The starting design was an 89-residue minibinder that laid one face of a five-stranded sheet against a DegV family protein from Bacillota. All structures and binding outcomes described here were computed, and none was measured at the bench.

The target sequence: MELAIRVITDSACDLPPEFFTTHGIKFASLAVTFPDRTFTDGVDLTRAEFYTRLAAGGALPMTAQPSPHAFAGLLREALVEADEVIVITLSSGLSGTWESACAAKATFSAEEQNRIFLVDSRSASTGEGLLVLRAARLAEAGESGAGIAAMLEKERAHLASIFTVDTLENLRKGGRINRIQAFLGTVLEIKPVFELDAAGRIAVREKIRGRRKAVRRLLEIMAEEGKNLAAQVVGIAHGHVAEAAEELAQAIRERFRVREVVTGEISATIGTHTGPGCLAVFFAR

The starting binder: HYDNYDVELVAKEDYDGYDIDTYKFVDVDDDDEDNYHAVLIFKPEDNPTLIDVAWVHIDGDRVDTKIQEFPVDNADDVDVNELFAIGQQ

Folding the sequences together gives this model.
Amino acid sequence: MELAIRVITDSACDLPPEFFTTHGIKFASLAVTFPDRTFTDGVDLTRAEFYTRLAAGGALPMTAQPSPHAFAGLLREALVEADEVIVITLSSGLSGTWESACAAKATFSAEEQNRIFLVDSRSASTGEGLLVLRAARLAEAGESGAGIAAMLEKERAHLASIFTVDTLENLRKGGRINRIQAFLGTVLEIKPVFELDAAGRIAVREKIRGRRKAVRRLLEIMAEEGKNLAAQVVGIAHGHVAEAAEELAQAIRERFRVREVVTGEISATIGTHTGPGCLAVFFAR
Amino acid sequence: HYDNYDVELVAKEDYDGYDIDTYKFVDVDDDDEDNYHAVLIFKPEDNPTLIDVAWVHIDGDRVDTKIQEFPVDNADDVDVNELFAIGQQ
């Protein structure tokens, strides 16, 4: 075995691609089905193509978690290459991905299962990505799989995942809000601010009038709730608005002097519901 | 006190099977342009005996909304001041 720990995640982890290569991180893909075909996210569907298709209108694509078979294949390869394996998945509150990973692990022998550690991130996108990056860095520092899993489970409890959407249309099409709520949001320029709750499910936090004010509210929440932000690696996720994400990253660096900002583009599974223009921040509270 | 408000019909729109009337309520003693209420009446094109009413309060950057369905005899005869008073309870 050439490696102490292999880190595995899923295609909703929106870390920049170079992090996957640099840290040897593998992932299972979620499926994205448009009316004309099914894509394997992170393999044959680019972020640019996804947002182009989404902007074209029509029915939202369907998304599906990776199969237990896909996870089992990754686990089998990882157990040959590494002493231990850690898997960090998209929130069980948002997808069946966690359950698929659990089902895959259960097909292995008891001895093999003792080498496999599963973590439900209870986050998504770059928030899931922060936990994945944390795992990779702890593994490189020589921490055990059990030690890393325990640390991540403690840290996820304090991970704030706060976001605002620029359009309500995707939420409406997905059945998350009704057509009256969508109309009100459009005419009043209502920009909801959402969070992920303790179970990793989407909850409305506030309703803010105006895009710029809603984005500013993300920074205010960081200031109010963040703990020792100067020592943190924080995350930003965006729905195909890289310039706005860069402006937000700069504001975070200037105001909070954080150790590192990791910015990711929101993949299809999350982006189907949040739409183009979504901005999210992830930090420890 | 609801009698201290000016009311104005500010929009009539069609949306997704509704005819929508929007009324703005402004406190006559309050000069803050960013603090007002609205009542929106959603009148289904295919069922004139059932309306949805949305109450909106704009207070600076914050927006509060409440939505409730009402059976009515005639959607064109609703008393918007009475609806506003209901929403302020």
């Amino acid at each position: 075995m050439e490696l102490a720990i292999r880190v595995i995640t899923d295609s909703a982890c929106d870390l920049p691609p170079e992090f996957f290569t640099t840290h040897g991180i593998k992932f299972a893909s979620l499926a994205v089905t448009f009316p004309d075909r099914t894509f394997t996210d992170g393999v044959d569907l680019t972020r640019a193509e996804f947002y182009t298709r989404l902007a074209a209108g029509g029915a939202l694509p369907m998304t599906a978690q990776p199969s237990p078979h896909a996870f089992a294949g990754l686990l089998r390869e990882a157990l040959v290459e590494a002493d231990e394996v850690i898997v960090i998945t998209l929130s069980s509150g948002l997808s069946g991905t966690w359950e698929s990973a659990c089902a895959a692990k259960a097909t292995f022998s008891a001895e093999e299962q003792n080498r496999i550690f599963l973590v439900d991130s209870r986050s998504a996108s770059t928030g899931e990505g922060l936990l994945v990056l944390r795992a990779a860095r702890l593994a490189e520092a020589g921490e055990s799989g059990a030690g890393i899993a325990a640390m991540l489970e403690k840290e996820r409890a304090h991970l704030a995942s706060i976001f605002t959407v620029d359009t309500l249309e995707n939420l409406r099409k997905g059945g998350r809000i009704n057509r009256i709520q969508a109309f009100l949001g459009t005419v009043l320029e209502i920009k909801p601010v959402f969070e992920l709750d303790a179970a990793g499910r989407i909850a409305v936090r506030e309703k803010i009038r105006g895009r710029r004010k809603a984005v500013r509210r993300l920074l205010e929440i960081m200031a109010e709730e963040g703990k020792n932000l100067a020592a943190q690696v924080v995350g930003i996720a965006h729905g195909h608005v890289a310039e706005a994400a860069e402006e937000l990253a700069q504001a975070i660096r200037e105001r909070f002097r954080v150790r590192e900002v990791v910015t990711g583009e929101i993949s299809a599974t999350i982006g189907t519901h949040t739409g183009p223009g979504c901005l999210a921040v992830f930090f420890a509270r | 006190h609801y009698d201290n408000y000016d009311v104005e019909l500010v929009a009539k729109e069609d949306y997704d099977g509704y005819d929508i009337d929007t009324y703005k309520f402004v406190d006559v003693d309050d000069d803050d342009e960013d603090n007002y209420h609205a009542v929106l009446i959603f009148k289904p094109e295919d069922n004139p005996t059932l309306i949805d009413v949305a109450w909106v309060h704009i207070d600076g950057d914050r927006v509060d909304t409440k939505i409730q369905e009402f059976p009515v005899d005639n959607a064109d005869d609703v008393d918007v001041n009475e609806l506003f008073a209901i929403g302020q309870q």

Nonpolar side chains on the binder's sheet covered a helical stretch of the target bearing I180, F183, L184 and L188. At one end, binder D16 formed a salt bridge with target R179. At the other, binder D61 and V63 made backbone hydrogen bonds to R209 and K207 on a target strand. Each round mutated the best design so far, called the reference.

The first round combined Y18→G in strand 2 with F42→Y in strand 3. Y18 had rested on target R179 and I180, and F42 on I180 and F183. After these mutations, the predicted affinity was lower. No reliable pose emerged, though glycine plausibly removed packing surface and loosened the strand.

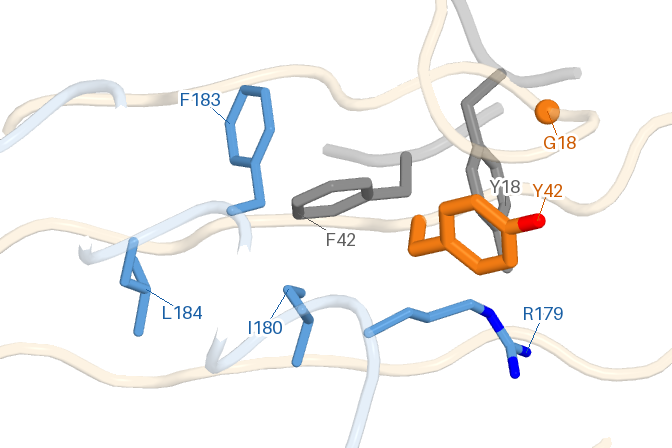
Y18→G and F42→Y near target R179, I180, F183 and L184, with old side chains gray, new ones orange and target residues blue. Here and below, any dashes link polar atoms that lie close in one sampled model; some don't hold up in repeat predictions, and the text doesn't count them.

Next came E13→F in strand 1 and F42→V. Both original residues had touched target F183, and F42 also met I180. Modelled binding was worse than that of the reference. The binder could not be placed with confidence; valine may have been too short to cover the helix, but the two effects were not separated.

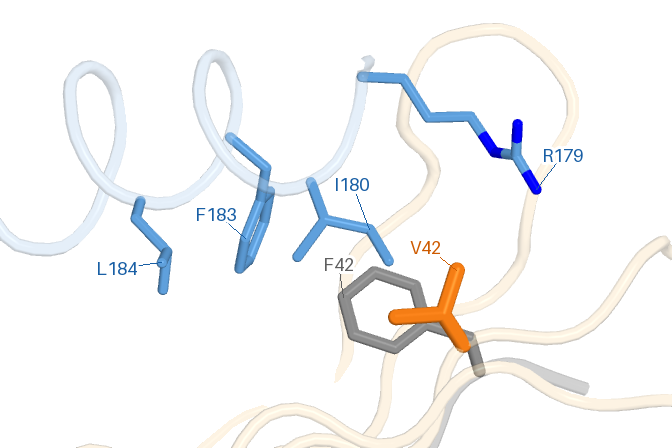
F42→V near target R179, I180, F183 and L184.

In strand 5, T65→I replaced a threonine that hydrogen-bonded to target K207. The binder carrying it roughly matched the reference in predicted binding. Isoleucine lay against target I190, while the threonine's hydrogen bond and binder V63's backbone bond to K207 both disappeared. New packing apparently offset the lost polar contacts, and the starting design remained the reference.

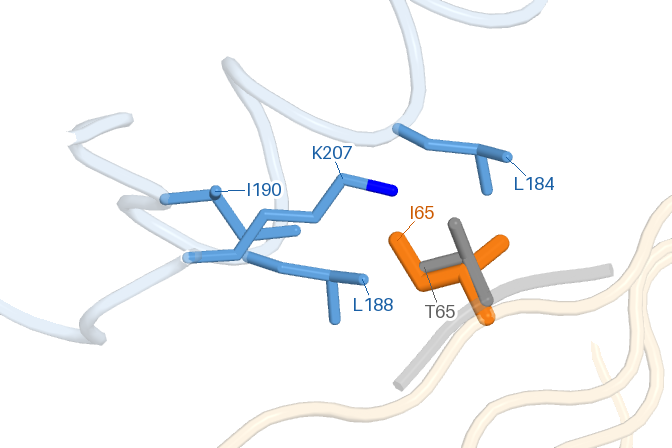
T65→I among target L184, L188, I190 and K207.

V10→I in strand 1 and P44→Y in strand 3 altered residues with no persistent target contact. Computed affinity held about steady, and neither was kept. I10 stayed clear of the target and Y44 only grazed its R179, probably too little to matter.

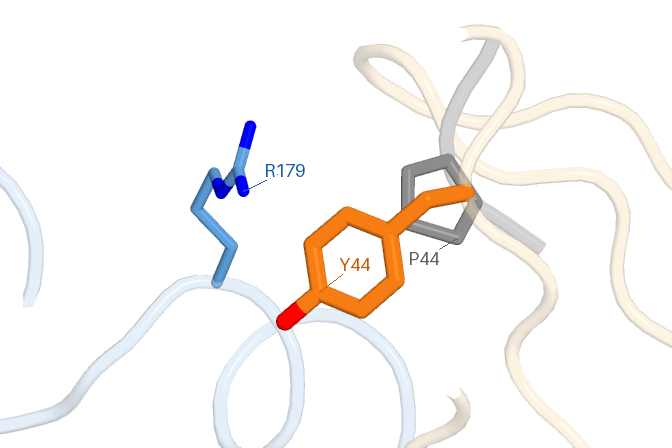
P44→Y beside target R179.

The fifth round, T65→Y, again replaced the threonine bonded to target K207. This form was predicted to perform better than the reference and took its place. The tyrosine lay against target L184, I190 and K207. Its ring seemed able to span the target's helix and strand, whereas the shorter isoleucine had reached only I190.

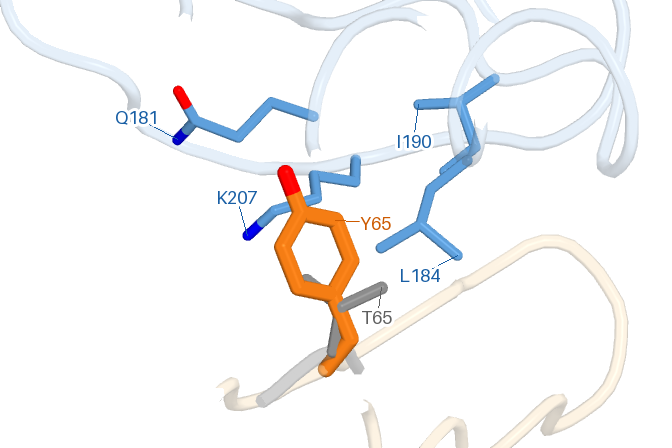
T65→Y among target Q181, L184, I190 and K207.

E13→P and V63→I followed. E13 had touched target F183, while V63, in strand 5, sat against I190 and R209 and bonded to the K207 backbone. After the pair, predicted affinity was far lower. There was no dependable pose to inspect. Proline lacks a backbone amide hydrogen and may have disrupted strand 1, although crowding by isoleucine could not be excluded.

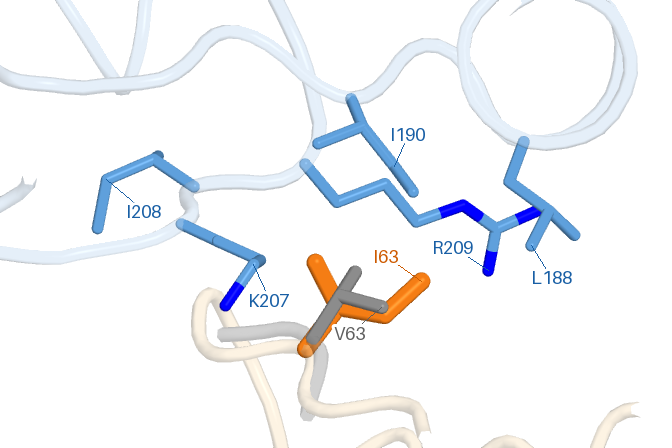
V63→I near target L188, I190, K207, I208 and R209.

In strand 4, I58→V shortened a side chain that leaned on target R209. Computed binding was on par with that of the reference, which was left unchanged. Valine preserved the contact, suggesting that isoleucine's extra carbon was dispensable.

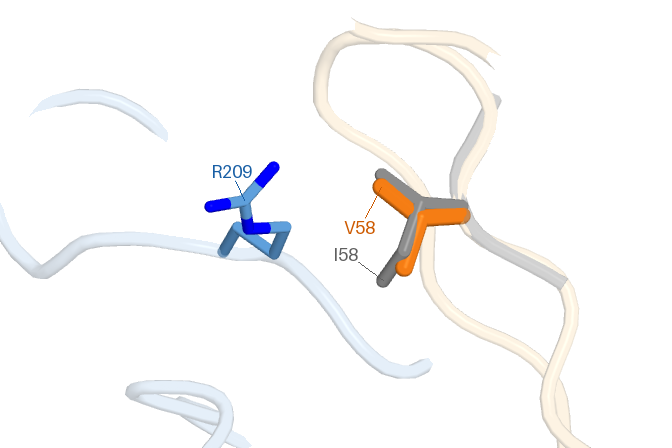
I58→V beside target R209.

The eighth round paired E13→D, at the contact with target F183, with A38→L, at a strand 3 position that had no steady partner. This binder outperformed the reference in the prediction, and both mutations were carried forward. D13 still met F183, L38 brushed target L188, and binder F42 lost a contact with target L184. Leucine may have extended the nonpolar face, but these small shifts did not clearly explain the gain.

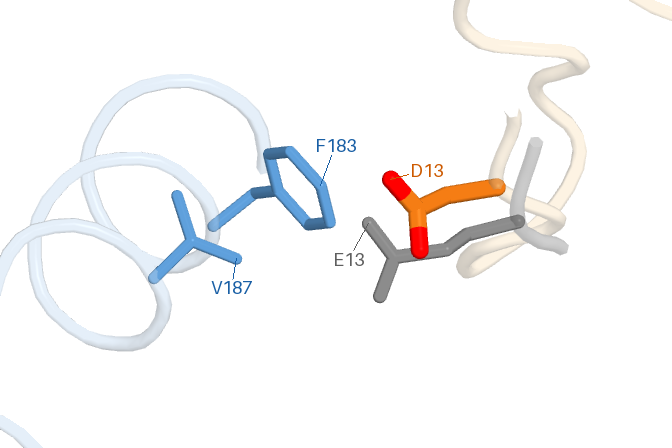
E13→D near target F183 and V187.

D16→W and V63→D changed both ends of the interface. The loop residue D16 had lain against target R179 with a backbone hydrogen bond, and V63 had contacted I190, K207 and R209 while pairing with the K207 backbone. As a result of the mutations, predicted affinity fell sharply, and no trustworthy pose was found. A charge beside nonpolar target I190 could have been costly, as could a bulky ring in the loop.

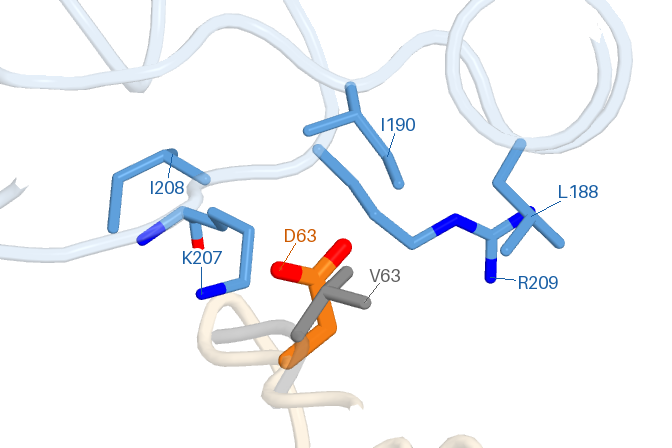
V63→D, laid onto the earlier design's pose, near target L188, I190, K207, I208 and R209.

The tenth round introduced L40→Y in strand 3 and W55→F in strand 4. L40 had covered target F183 and L184, whereas W55 had no lasting target contact. The new form performed better in modelled binding and became the reference. Y40 kept both contacts and added target V187, while F55 remained outside the interface. Broader coverage of the helix was the likely benefit, though neither mutation was tested alone.

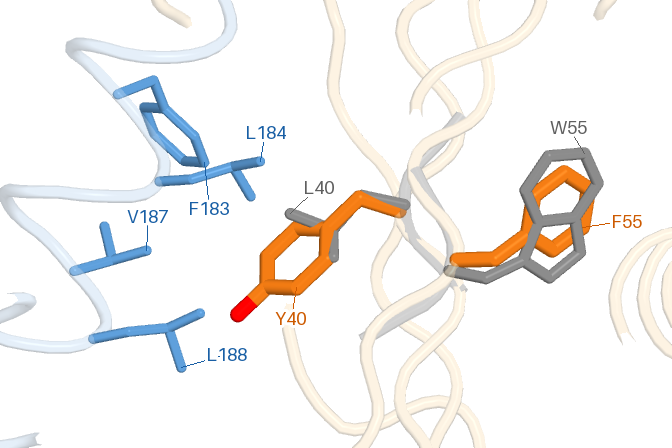
L40→Y and W55→F with target F183, L184, V187 and L188.

R62→N and Y65→I both lay in strand 5. R62 had skimmed target E206, K207 and I208, and Y65 had pressed against Q181, L184, I190 and K207. After these mutations, the expected affinity was much lower. N62 had no stable contact, and I65 only grazed target L184, L188 and I190. Binder I67 picked up L184, but binder V63 lost its I190 contact and its backbone bond to K207. That bond had also vanished with the earlier isoleucine at 65, suggesting that this side chain supported the strand pairing poorly, besides covering less than tyrosine. R62→N may have added to the loss.

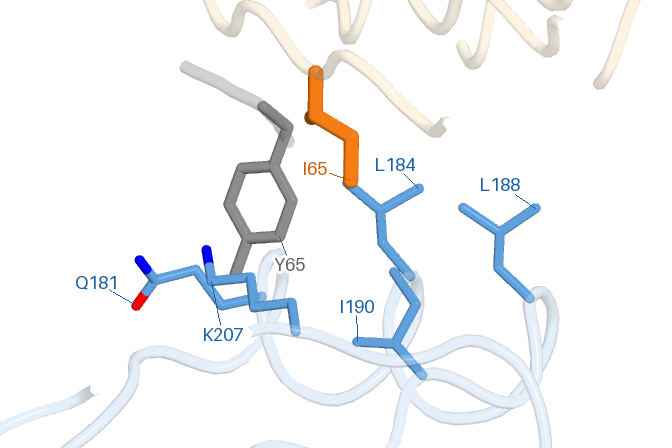
Y65→I among target Q181, L184, L188, I190 and K207.

The same strand then received V63→Q and I67→Y. V63 had touched target I190 and R209 and bonded to K207, while I67 had rested on I180. Predicted binding was far worse than that of the reference. Both new residues retained the packing, and Y67 added a hydrogen bond to target N178, but the backbone bond to K207 was gone. Binder D16 switched its salt bridge from target R179 to R172, and binder Y36 and I58 lost contact with target R209. Such scattered changes suggested that the larger side chains had shifted the whole sheet.

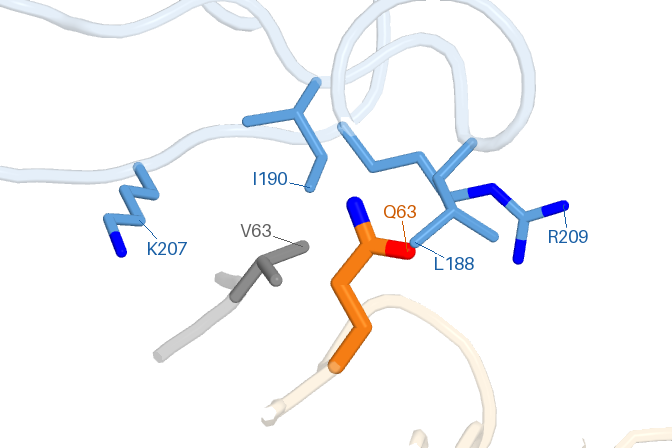
V63→Q near target L188, I190, K207 and R209.

I58→T returned to the isoleucine lying against target R209. The binder carrying it fell far short of the reference in computed binding. Threonine made only glancing contact with R209. Because the similarly sized valine had been tolerated, polarity was the probable cause: a hydroxyl is a poor partner for the hydrocarbon stem of arginine.

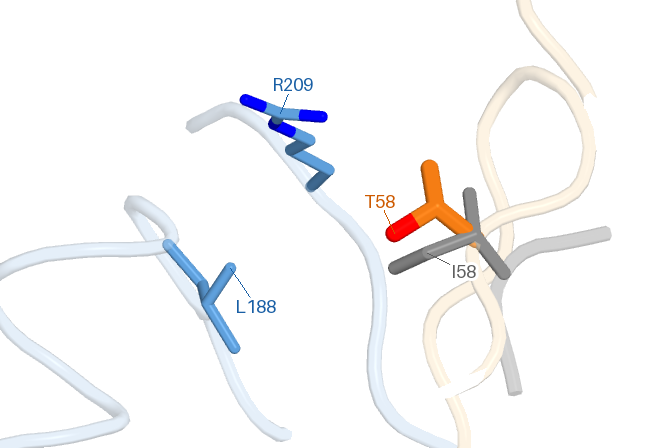
I58→T near target L188 and R209.

L38→K and I58→Y replaced a leucine that had lightly touched target L188 and the isoleucine on R209. As a result, predicted affinity dropped steeply. The pose was too uncertain to interpret, but a charge near L188 and an oversized ring at 58 were both plausible causes.

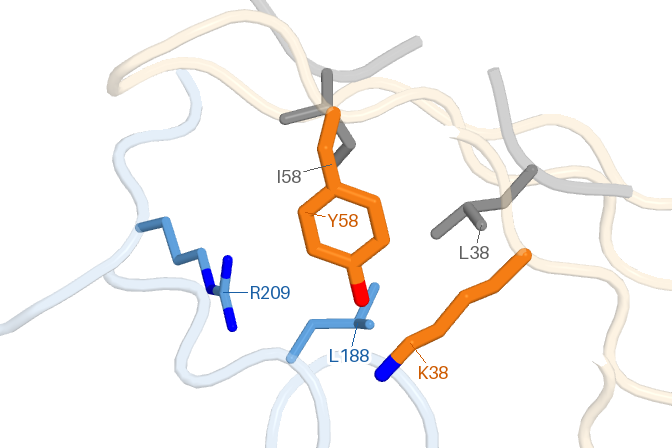
L38→K and I58→Y near target L188 and R209.

The fifteenth round combined Y18→F with F42→D. Y18 had hydrogen-bonded to target R179 and lain against it and I180, and F42 had covered I180 and F183. This form was predicted to perform far worse than the reference. F18 kept only the packing against R179. D42 formed a salt bridge with that arginine, while binder D16 lost both its salt bridge and its backbone bond to it. Binder L38 and Y40 gained packing with target L188, and binder A54 replaced D52 against target I180. The new ion pair apparently displaced an existing one, at the cost of aromatic cover on the helix.

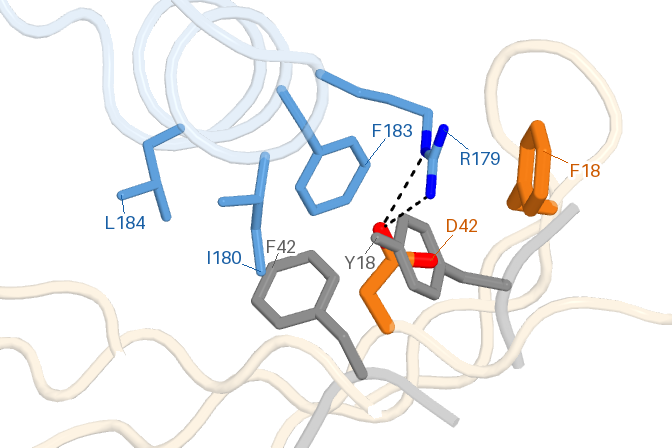
Y18→F and F42→D near target R179, I180, F183 and L184.

The best design overall was that of the tenth round, carrying E13→D, A38→L, L40→Y, W55→F and T65→Y. It was predicted to bind far better than the start, with a confidently modelled interface.

Its sequence: HYDNYDVELVAKDDYDGYDIDTYKFVDVDDDDEDNYHLVYIFKPEDNPTLIDVAFVHIDGDRVDYKIQEFPVDNADDVDVNELFAIGQQ

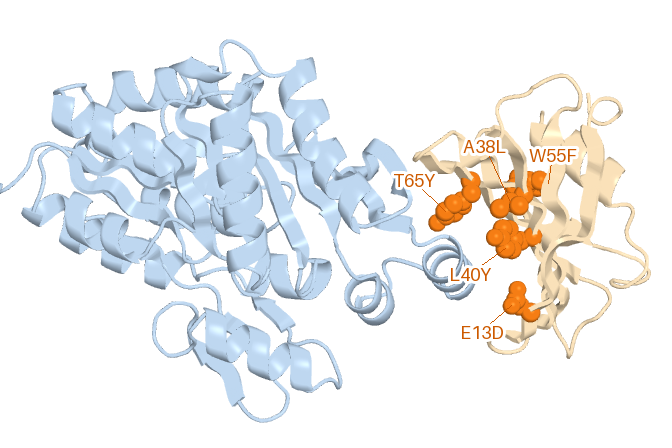
The whole final complex, with the target pale blue, the binder pale orange and side chains that differ from the start as orange spheres.

For this target, the predictions favored a broad aromatic and nonpolar face over I180, F183, L184 and V187, supplied largely by binder Y15, Y18, I20, Y40, F42 and I67. The clearest preferences, each isolated by single mutations, were tyrosine at binder position 65, spanning target L184 and I190, and isoleucine or valine at 58 against target R209. Acidic loop residues flanked this face, with D16 meeting target R179 and D61 meeting K213 and R216, while binder V63 paired with the target strand.

The predictions disfavored polar threonine at 58. On the less direct evidence of paired mutations, they also argued against replacing binder Y18, F42 or V63, putting proline in strand 1, or gaining a new polar contact at the expense of established packing and backbone hydrogen bonds.